Substitutions in a minibinder against a putative lactoylglutathione lyase relative

A tryptophan on a β-strand, with two phenylalanines and a tyrosine nearby, marked the site on this target, a putative enzyme related to lactoylglutathione lyase from Micrococcales. Structures and outcomes were all computed rather than measured, each effect reflecting how a predicted interface was rated.

Target sequence: MSAQISYWILYVADTARAVDFFGPVMGWTFSEPGSAGGNHVLESDPWGSIAPLPPGQEPSRAVAAAFAPDDVDAALAQVRKCGGTVVSDQSGDDFYGRWAECIDDQSTHFALFAPAAGVK

Starting binder, 94 residues: SIEEEIERLVDQLMPLFQPVLQRLAADAAKNGSDSQEEFKYIVALQYGFKDEDFRKRAAEEAEKLFEKILKKFPDDEDVKEAYRLIKEIKKLLQ

The two are predicted to dock like this:
Amino acid sequence: MSAQISYWILYVADTARAVDFFGPVMGWTFSEPGSAGGNHVLESDPWGSIAPLPPGQEPSRAVAAAFAPDDVDAALAQVRKCGGTVVSDQSGDDFYGRWAECIDDQSTHFALFAPAAGVK
Amino acid sequence: SIEEEIERLVDQLMPLFQPVLQRLAADAAKNGSDSQEEFKYIVALQYGFKDEDFRKRAAEEAEKLFEKILKKFPDDEDVKEAYRLIKEIKKLLQ
């Protein structure tokens, strides 16, 4: 039996701004901030949070997290509406699916993903 | 059975994708490299390995991908073991 992923964290410059961004983009709702300043994502399984970057750290320029919203087009529209940037949108192949690279309003890099049609 | 053996190998492979993804993201952040593309492909491969109808194609694509990843990180134990498992799965699916 292998270990399961128990928890994930997305590090951002400002968590209140990230709540305003990722809420509409991902359809997430959030706990109140904890004592360490992070917000738990109520919809996530496995459990996860948005947390402030450690002091002195810049956001990574690499995508280290990919999220699979139910409707990638709707999520991309929200990225733009909320002040983010869609860097690329590699749409529609019969195996690799859809991959869209995004940046939020705070230089946080992430991706939106959908599996290819028929992949379950 | 062969089907049971394939499932067992897939179960061993899947957790190894996480440390490989971490290695690729770190390399992409440091070097601005094609490791970002490899990260993207592994995200999709995880879905392909879990779906029996796409597993054979996933194994074929993963073998090609891990040949490249192994050249970048030839001493990485997770990369080496994932590659070994991918080849074994591919062989059994033939």

In the starting model, binder helix 2 lay across target Trp99 and Phe113, both on strands, and reached Phe95 and Tyr96 in a loop. Helix 3 also covered target Phe95, while helix 1 met the target's N-terminus and its loop around Arg61. Every substitution below was made in the binder, and each design was compared with the parent sequence, meaning the best one up to that point.

1. Gly48→Leu, in helix 2, was predicted to bind more tightly. Glycine had only grazed target Phe95 and Val119, whereas leucine packed against both. Binder Leu45 and Ala58 lost their packing on target Phe95, and binder Arg57 lost its salt bridge to target Asp94, so filling this hydrophobic gap apparently outweighed those losses. This design became the parent sequence.

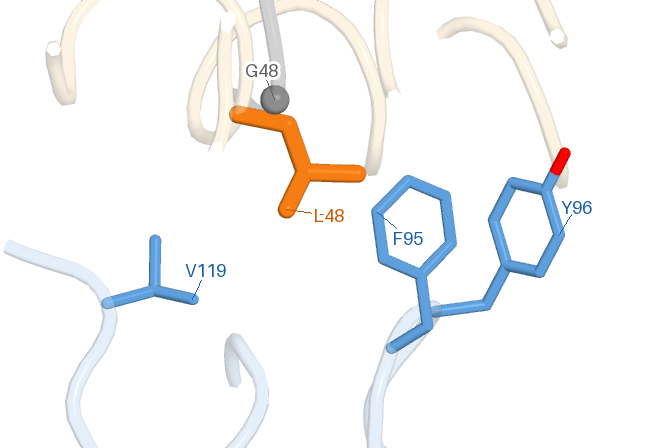
Gly48→Leu, with the old residue in gray, the new side chain in orange and target Phe95, Tyr96 and Val119 in blue. In every panel, a dashed line is a polar contact in that particular model; some don't hold up in repeat predictions, and the text doesn't count them.

2. Ala29→Asp/Tyr41→Met/Tyr47→Met/Arg57→Lys was strongly disfavored by the calculation. No reliable pose emerged, leaving only the old contacts to interpret. Binder Ala29 had made a backbone hydrogen bond to target Arg61, Tyr41 had rested on target Tyr96, Tyr47 on target Phe113 and Pro115, and Arg57 on target Phe95. Trading flat rings for flexible methionines may have loosened helix 2, but no single substitution could be blamed.

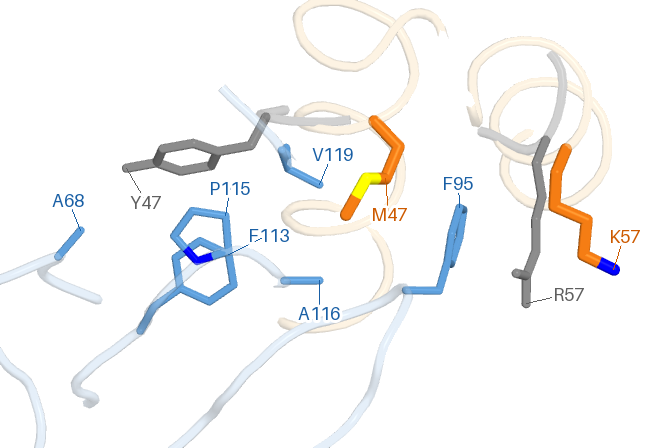
Tyr47→Met and Arg57→Lys laid onto the parent's pose, near target Phe95, Phe113 and Pro115.

3. With Ala29→Asp alone, predicted binding was reduced. The binder adopted a different pose, in which this helix 1 residue lost its backbone hydrogen bond to target Arg61 and merely brushed it. An aspartate can pair with an arginine, but in this sequence background no salt bridge formed.

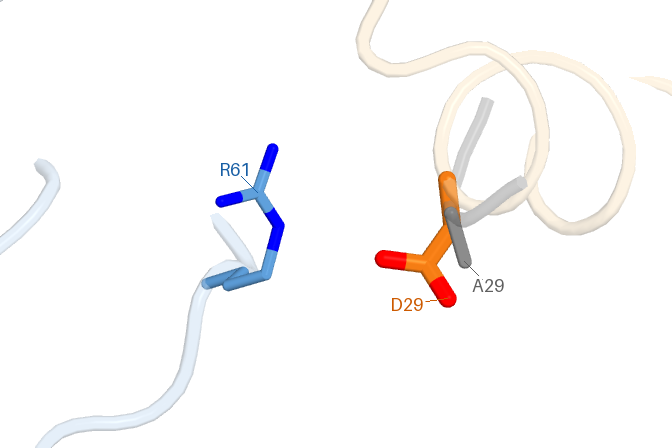
Ala29→Asp beside target Arg61, with the old binder laid onto the new pose.

4. The modelled interface deteriorated with Phe17→Leu/Tyr41→His/Leu48→Ala/Phe54→Tyr. Binder His41 still lay on target Tyr96, binder Tyr54 kept target Phe95, Gly118 and Val119, and position 17 made no lasting contact either way. Binder Ala48 retained target Phe95 but no longer reached Val119. That shortening was a plausible, though not isolated, cause. New packing of binder Leu45 on target Phe95 and a hydrogen bond from binder Glu61 to target Tyr96 did not compensate.

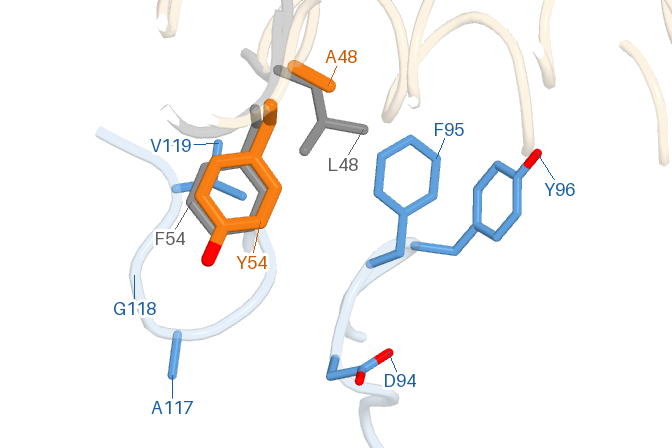
Phe54→Tyr and Leu48→Ala with target Phe95, Tyr96, Gly118 and Val119.

5. Gln18→Phe/Val43→Ile/Tyr47→Val/Leu48→Ile was predicted to bind much more weakly, and the binder could not be placed with confidence. In the parent, Gln18 had touched target Ile5, Val43 had sat on target Ala66, Trp99 and Phe113, and Tyr47 and Leu48 together had covered target Phe113, Pro115, Phe95 and Val119. The β-branched residues introduced at 47 and 48 generally suit helices less well, and valine lacks tyrosine's reach, so either effect may have contributed.

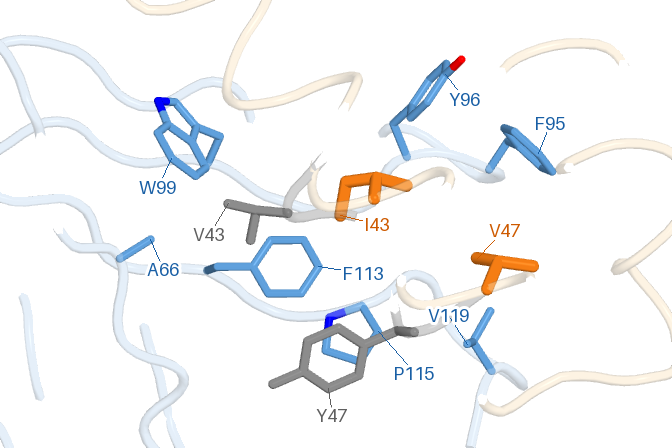
Val43→Ile and Tyr47→Val laid onto the parent's pose, near target Ala66, Trp99, Phe113 and Pro115.

6. Ala29→Asp/Tyr41→Lys/Val43→Phe/Leu93→Ser was predicted to bind much more tightly. Binder Phe43 met the same target residues as valine had, Ala66, Trp99 and Phe113, and its larger ring probably filled that aromatic surface better. Binder Asp29 now kept the backbone hydrogen bond to target Arg61, added a salt bridge and a hydrogen bond to that residue's backbone, and packed against target Ser60. Binder Lys30 lost its own backbone bond to the arginine. Binder Lys41 still lay on target Tyr96, and position 93 in helix 4 stayed out of contact. Since Asp29 alone had been disfavored, its new interactions seemed to depend on the accompanying changes. All four substitutions entered the parent sequence.

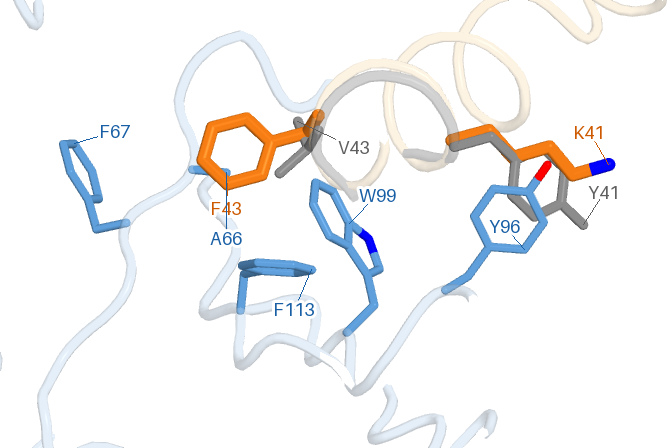
Val43→Phe and Tyr41→Lys with target Ala66, Tyr96, Trp99 and Phe113.

7. Predicted binding was sharply reduced by Ala28→Lys/Ala44→Pro/Tyr47→Ile, which left the pose uncertain. Binder Ala28 had only skimmed target Ala62, but Ala44 had fitted against target Tyr96 and Phe113, and Tyr47 against target Phe113 and Pro115. Proline lacks the amide hydrogen that a helix uses for bonding and may have distorted helix 2 at the centre of the interface, although it was not tested alone.

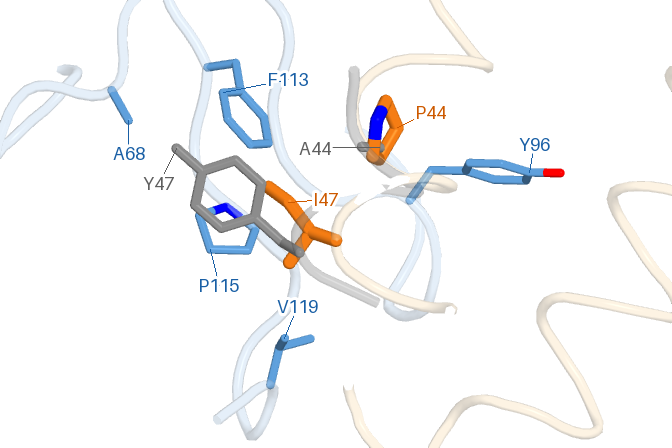
Tyr47→Ile and Ala44→Pro with target Tyr96, Phe113 and Pro115.

8. Ile2→Val/Asp29→Ala/Phe43→Val was predicted to bind far worse. Position 2 had no stable contact before or after. Binder Ala29 kept only the backbone hydrogen bond to target Arg61, and binder Lys30 regained its own. Val43 touched target Ala66, Trp99 and Phe113 as phenylalanine had, but with a smaller side chain. Undoing this half of design 6 suggested that Asp29, Phe43 or the pair had supplied much of its gain.

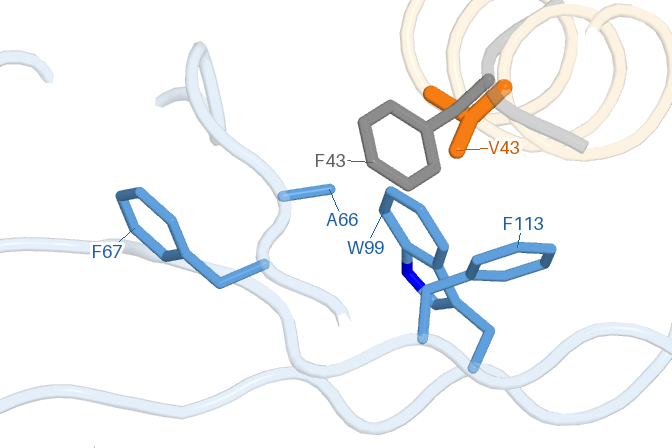
Phe43→Val with target Ala66, Phe67, Trp99 and Phe113.

9. Pro19→Tyr/Gln36→Ile/Lys40→Asn/Leu45→Ile was heavily disfavored by the calculation and gave no dependable complex. Binder Gln36 had hydrogen-bonded to the backbone of target Val63, which an isoleucine side chain cannot do. Binder Lys40 had bonded to target Gln90 while lying along Trp99, and asparagine was probably too short for both roles. Binder Leu45 had packed against target Phe95 and Tyr96, while Pro19 had no regular partner. The separate costs were unresolved.

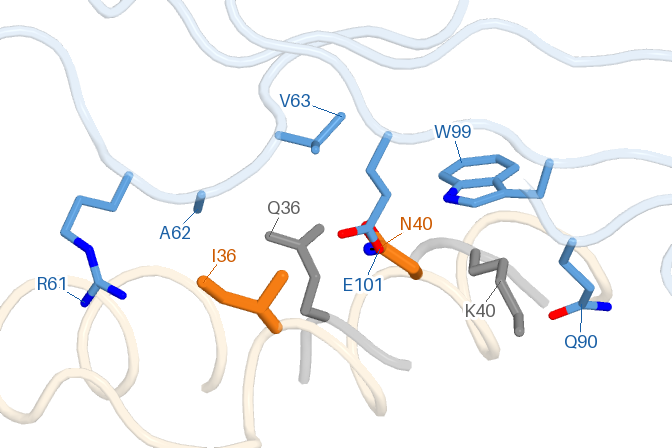
Gln36→Ile and Lys40→Asn with target Val63, Gln90 and Trp99.

10. With Tyr47→Ile/Ala58→Ile/Glu61→Tyr, the modelled interface deteriorated greatly, and no pose was trustworthy. Isoleucine at 47 removed the ring that had covered target Phe113 and Pro115. In binder helix 3, Glu61 had packed against target Phe95 and Ala58 had just reached it, so bulkier residues there might also have crowded that loop.

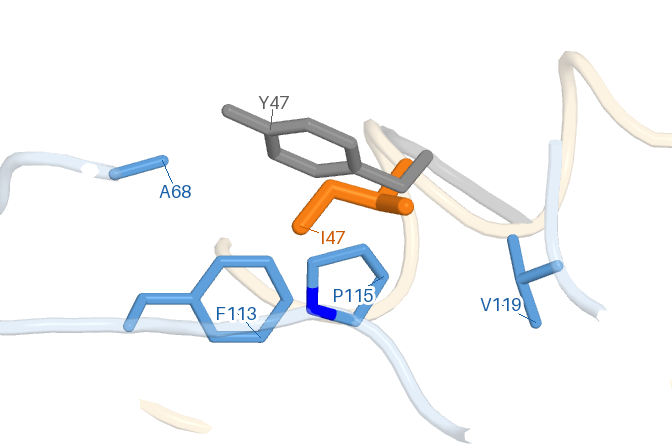
Tyr47→Ile laid onto the parent's pose, near target Ala68, Phe113, Pro115 and Val119.

11. Lys40→Trp/Ala58→Lys/Glu61→Leu was predicted to bind far more weakly. The binder found no well-defined position. Its slender Lys40 had lain against target Trp99 and hydrogen-bonded to Gln90, an arrangement that a rigid indole would be unlikely to copy. The other substitutions made helix 3 more positive beside target Phe95, which offered another possible cause.

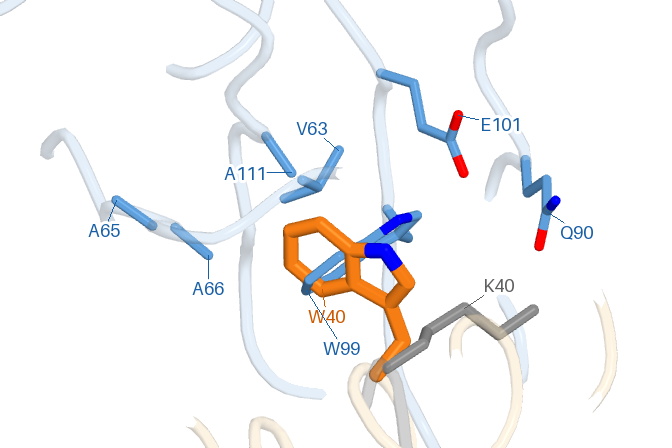
Lys40→Trp laid onto the parent's pose, near target Gln90, Trp99 and Glu101.

12. Pro15→Gln/Phe43→Tyr/Tyr47→Met was predicted to bind worse. Binder Tyr43 preserved the packing on target Ala66, Trp99 and Phe113 and added a hydrogen bond to the Ala66 backbone. Binder Met47 still met target Phe113 and Pro115, and position 15 remained at the fringe of the target's N-terminus. The contacts did not explain the decline, though burying a hydroxyl at 43 or losing the ring at 47 could have carried a cost.

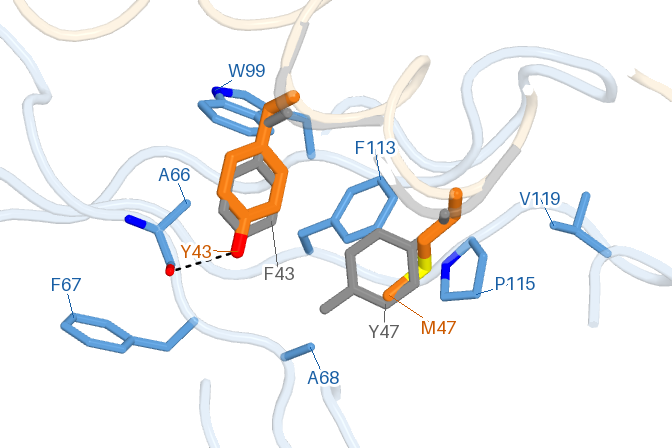
Phe43→Tyr and Tyr47→Met with target Ala66, Trp99, Phe113 and Pro115.

13. Ile2→Val left predicted binding essentially unchanged, and the parent sequence was kept. Neither residue, at the start of helix 1, engaged the target. This supported attributing the loss in design 8 to the reversions at 29 and 43.

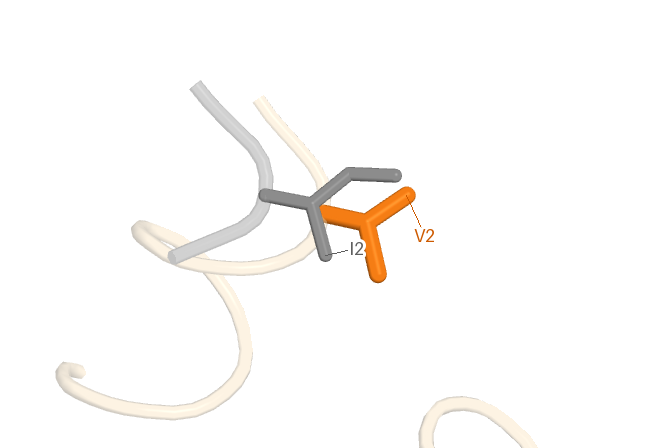
Ile2→Val, with no target residue close enough to be drawn.

14. Phe49→Leu was neither favored nor disfavored by the calculation and was not carried forward. Although next to Leu48 in helix 2, position 49 made no persistent target contact with either side chain. Consecutive helical residues point about 100 degrees apart, which probably explained their different roles.

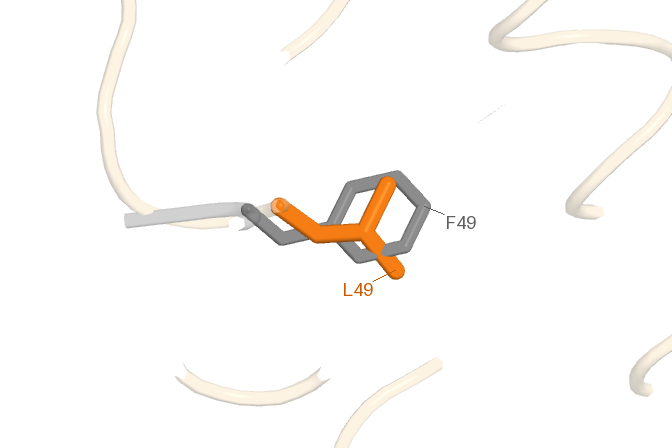
Phe49→Leu, with no target residue within drawing range.

15. Phe54→Glu was predicted to bind about as well as the parent sequence, which was retained. The helix 3 phenylalanine had packed against target Phe95, Gly118 and Val119, whereas glutamate made only glancing contact with Phe95 and Val119. Binder Asp51 gained packing on target Lys120. Either that offset the loss, or the ring had contributed less than its contacts implied.

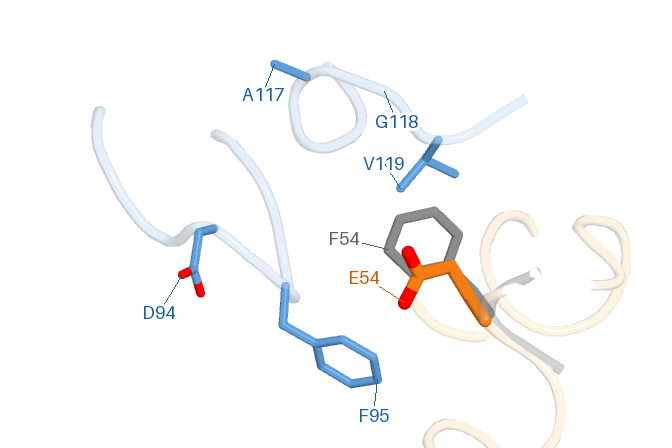
Phe54→Glu with target Phe95, Gly118 and Val119.

16. Asp29→Gly reduced predicted binding. The salt bridge and hydrogen bonds to target Arg61 disappeared, as did the packing on Ser60, leaving only faint contact with target Arg61 and Ala62. Glycine may also have made helix 1 less stable. This single substitution indicated that aspartate was useful in the current background, in contrast to design 3.

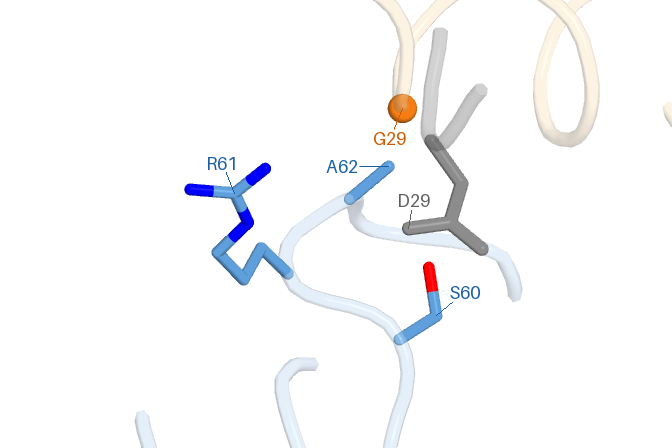
Asp29→Gly with target Ser60, Arg61 and Ala62.

17. The modelled interface improved with Glu38→Leu/Asp53→Glu/Asp78→Leu. None of these positions, in helices 2, 3 and 4 respectively, held a contact with the target before or after, and binder Gln18 lost its packing on target Ile5. The contacts therefore did not account for the gain. Higher helix propensity or less negative charge facing an acidic target might have helped. The design became the parent sequence.

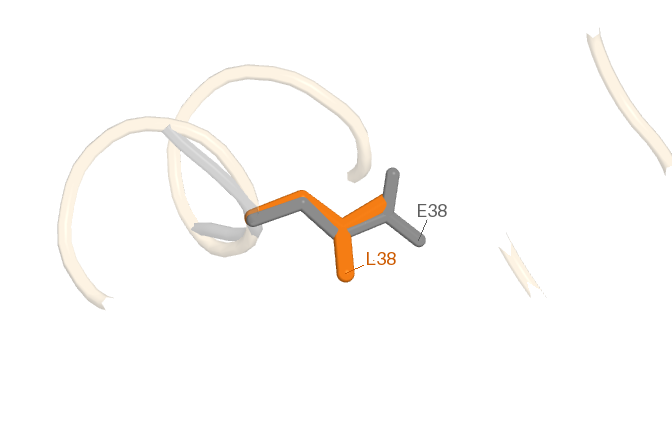
Glu38→Leu, with no target residue near enough to appear.

18. Asp29→Val/Phe39→Lys/Lys40→Arg was predicted to bind much worse, with no convincing placement on the target. Valine could not reproduce the salt bridge to target Arg61. Lysine at 39 put a charge where phenylalanine had covered target Ala64 and Trp99, and arginine at 40 enlarged the group that had bonded to target Gln90. Any of these could have disturbed the interface.

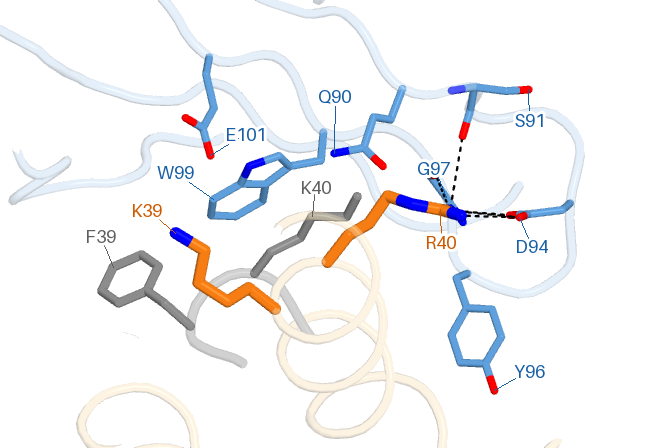
Lys40→Arg and Phe39→Lys with target Gln90, Trp99 and Glu101.

19. Leu45→Asn/Leu48→Tyr/Ala58→Gly was disfavored by the calculation. Polar Asn45 scarcely reached target Phe95 and Tyr96, where leucine had packed, and position 58 stayed marginal. Binder Tyr48 kept target Phe95 and Val119 and hydrogen-bonded to the Phe95 backbone, while binder Glu61 gained a hydrogen bond to target Tyr96. However, binder Tyr47 lost its packing on target Pro115, and Phe54 its packing on target Phe95. The added polar bonds apparently did not repay the lost hydrophobic contact.

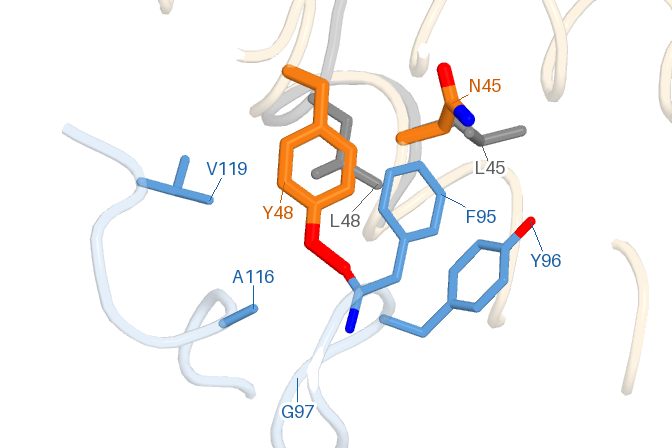
Leu48→Tyr and Leu45→Asn with target Phe95, Tyr96 and Val119.

Design 17 was the best overall. It carried Ala29→Asp/Glu38→Leu/Tyr41→Lys/Val43→Phe/Gly48→Leu/Asp53→Glu/Asp78→Leu/Leu93→Ser, had a confidently modelled interface and was predicted to bind far better than the starting binder.

Final sequence: SIEEEIERLVDQLMPLFQPVLQRLAADADKNGSDSQELFKKIFALQYLFKDEEFRKRAAEEAEKLFEKILKKFPDDELVKEAYRLIKEIKKLSQ

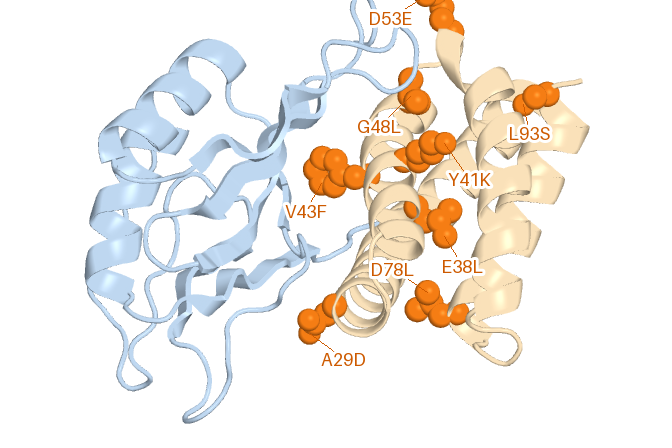
The whole final complex, with the target in pale blue, the binder in pale orange and the side chains that differ from the start as orange spheres.

The predictions favored a binder whose helix 2 covered the target's aromatic patch with closely fitted side chains. That meant phenylalanine at 43 against target Ala66, Trp99 and Phe113, a small alanine at 44 against target Tyr96 and Phe113, aromatic residues at 39 and 47, and leucines at 45 and 48 around target Phe95. Of these preferences, only Leu48 over glycine was isolated, and the rest were inferred from combined substitutions. Polar residues flanked this core: binder Gln36 bonded to the backbone of target Val63, Lys40 to target Gln90, and Asp29 to target Arg61. That aspartate was favored only in the background containing Lys41, Phe43 and Ser93.

The predictions disfavored designs that put proline into helix 2, shrank residue 43 or 48, made 39 or 45 polar, or replaced Gln36, Lys40 or Tyr47, although each such change came with others. Extra hydrogen bonds from tyrosines at 43 or 48 did not bring better predicted binding in the designs that contained them. Binder positions 2, 49 and 54 tolerated the single substitutions tried, and the combined changes at 38, 53 and 78 showed that residues outside the contact surface could also improve the modelled interface.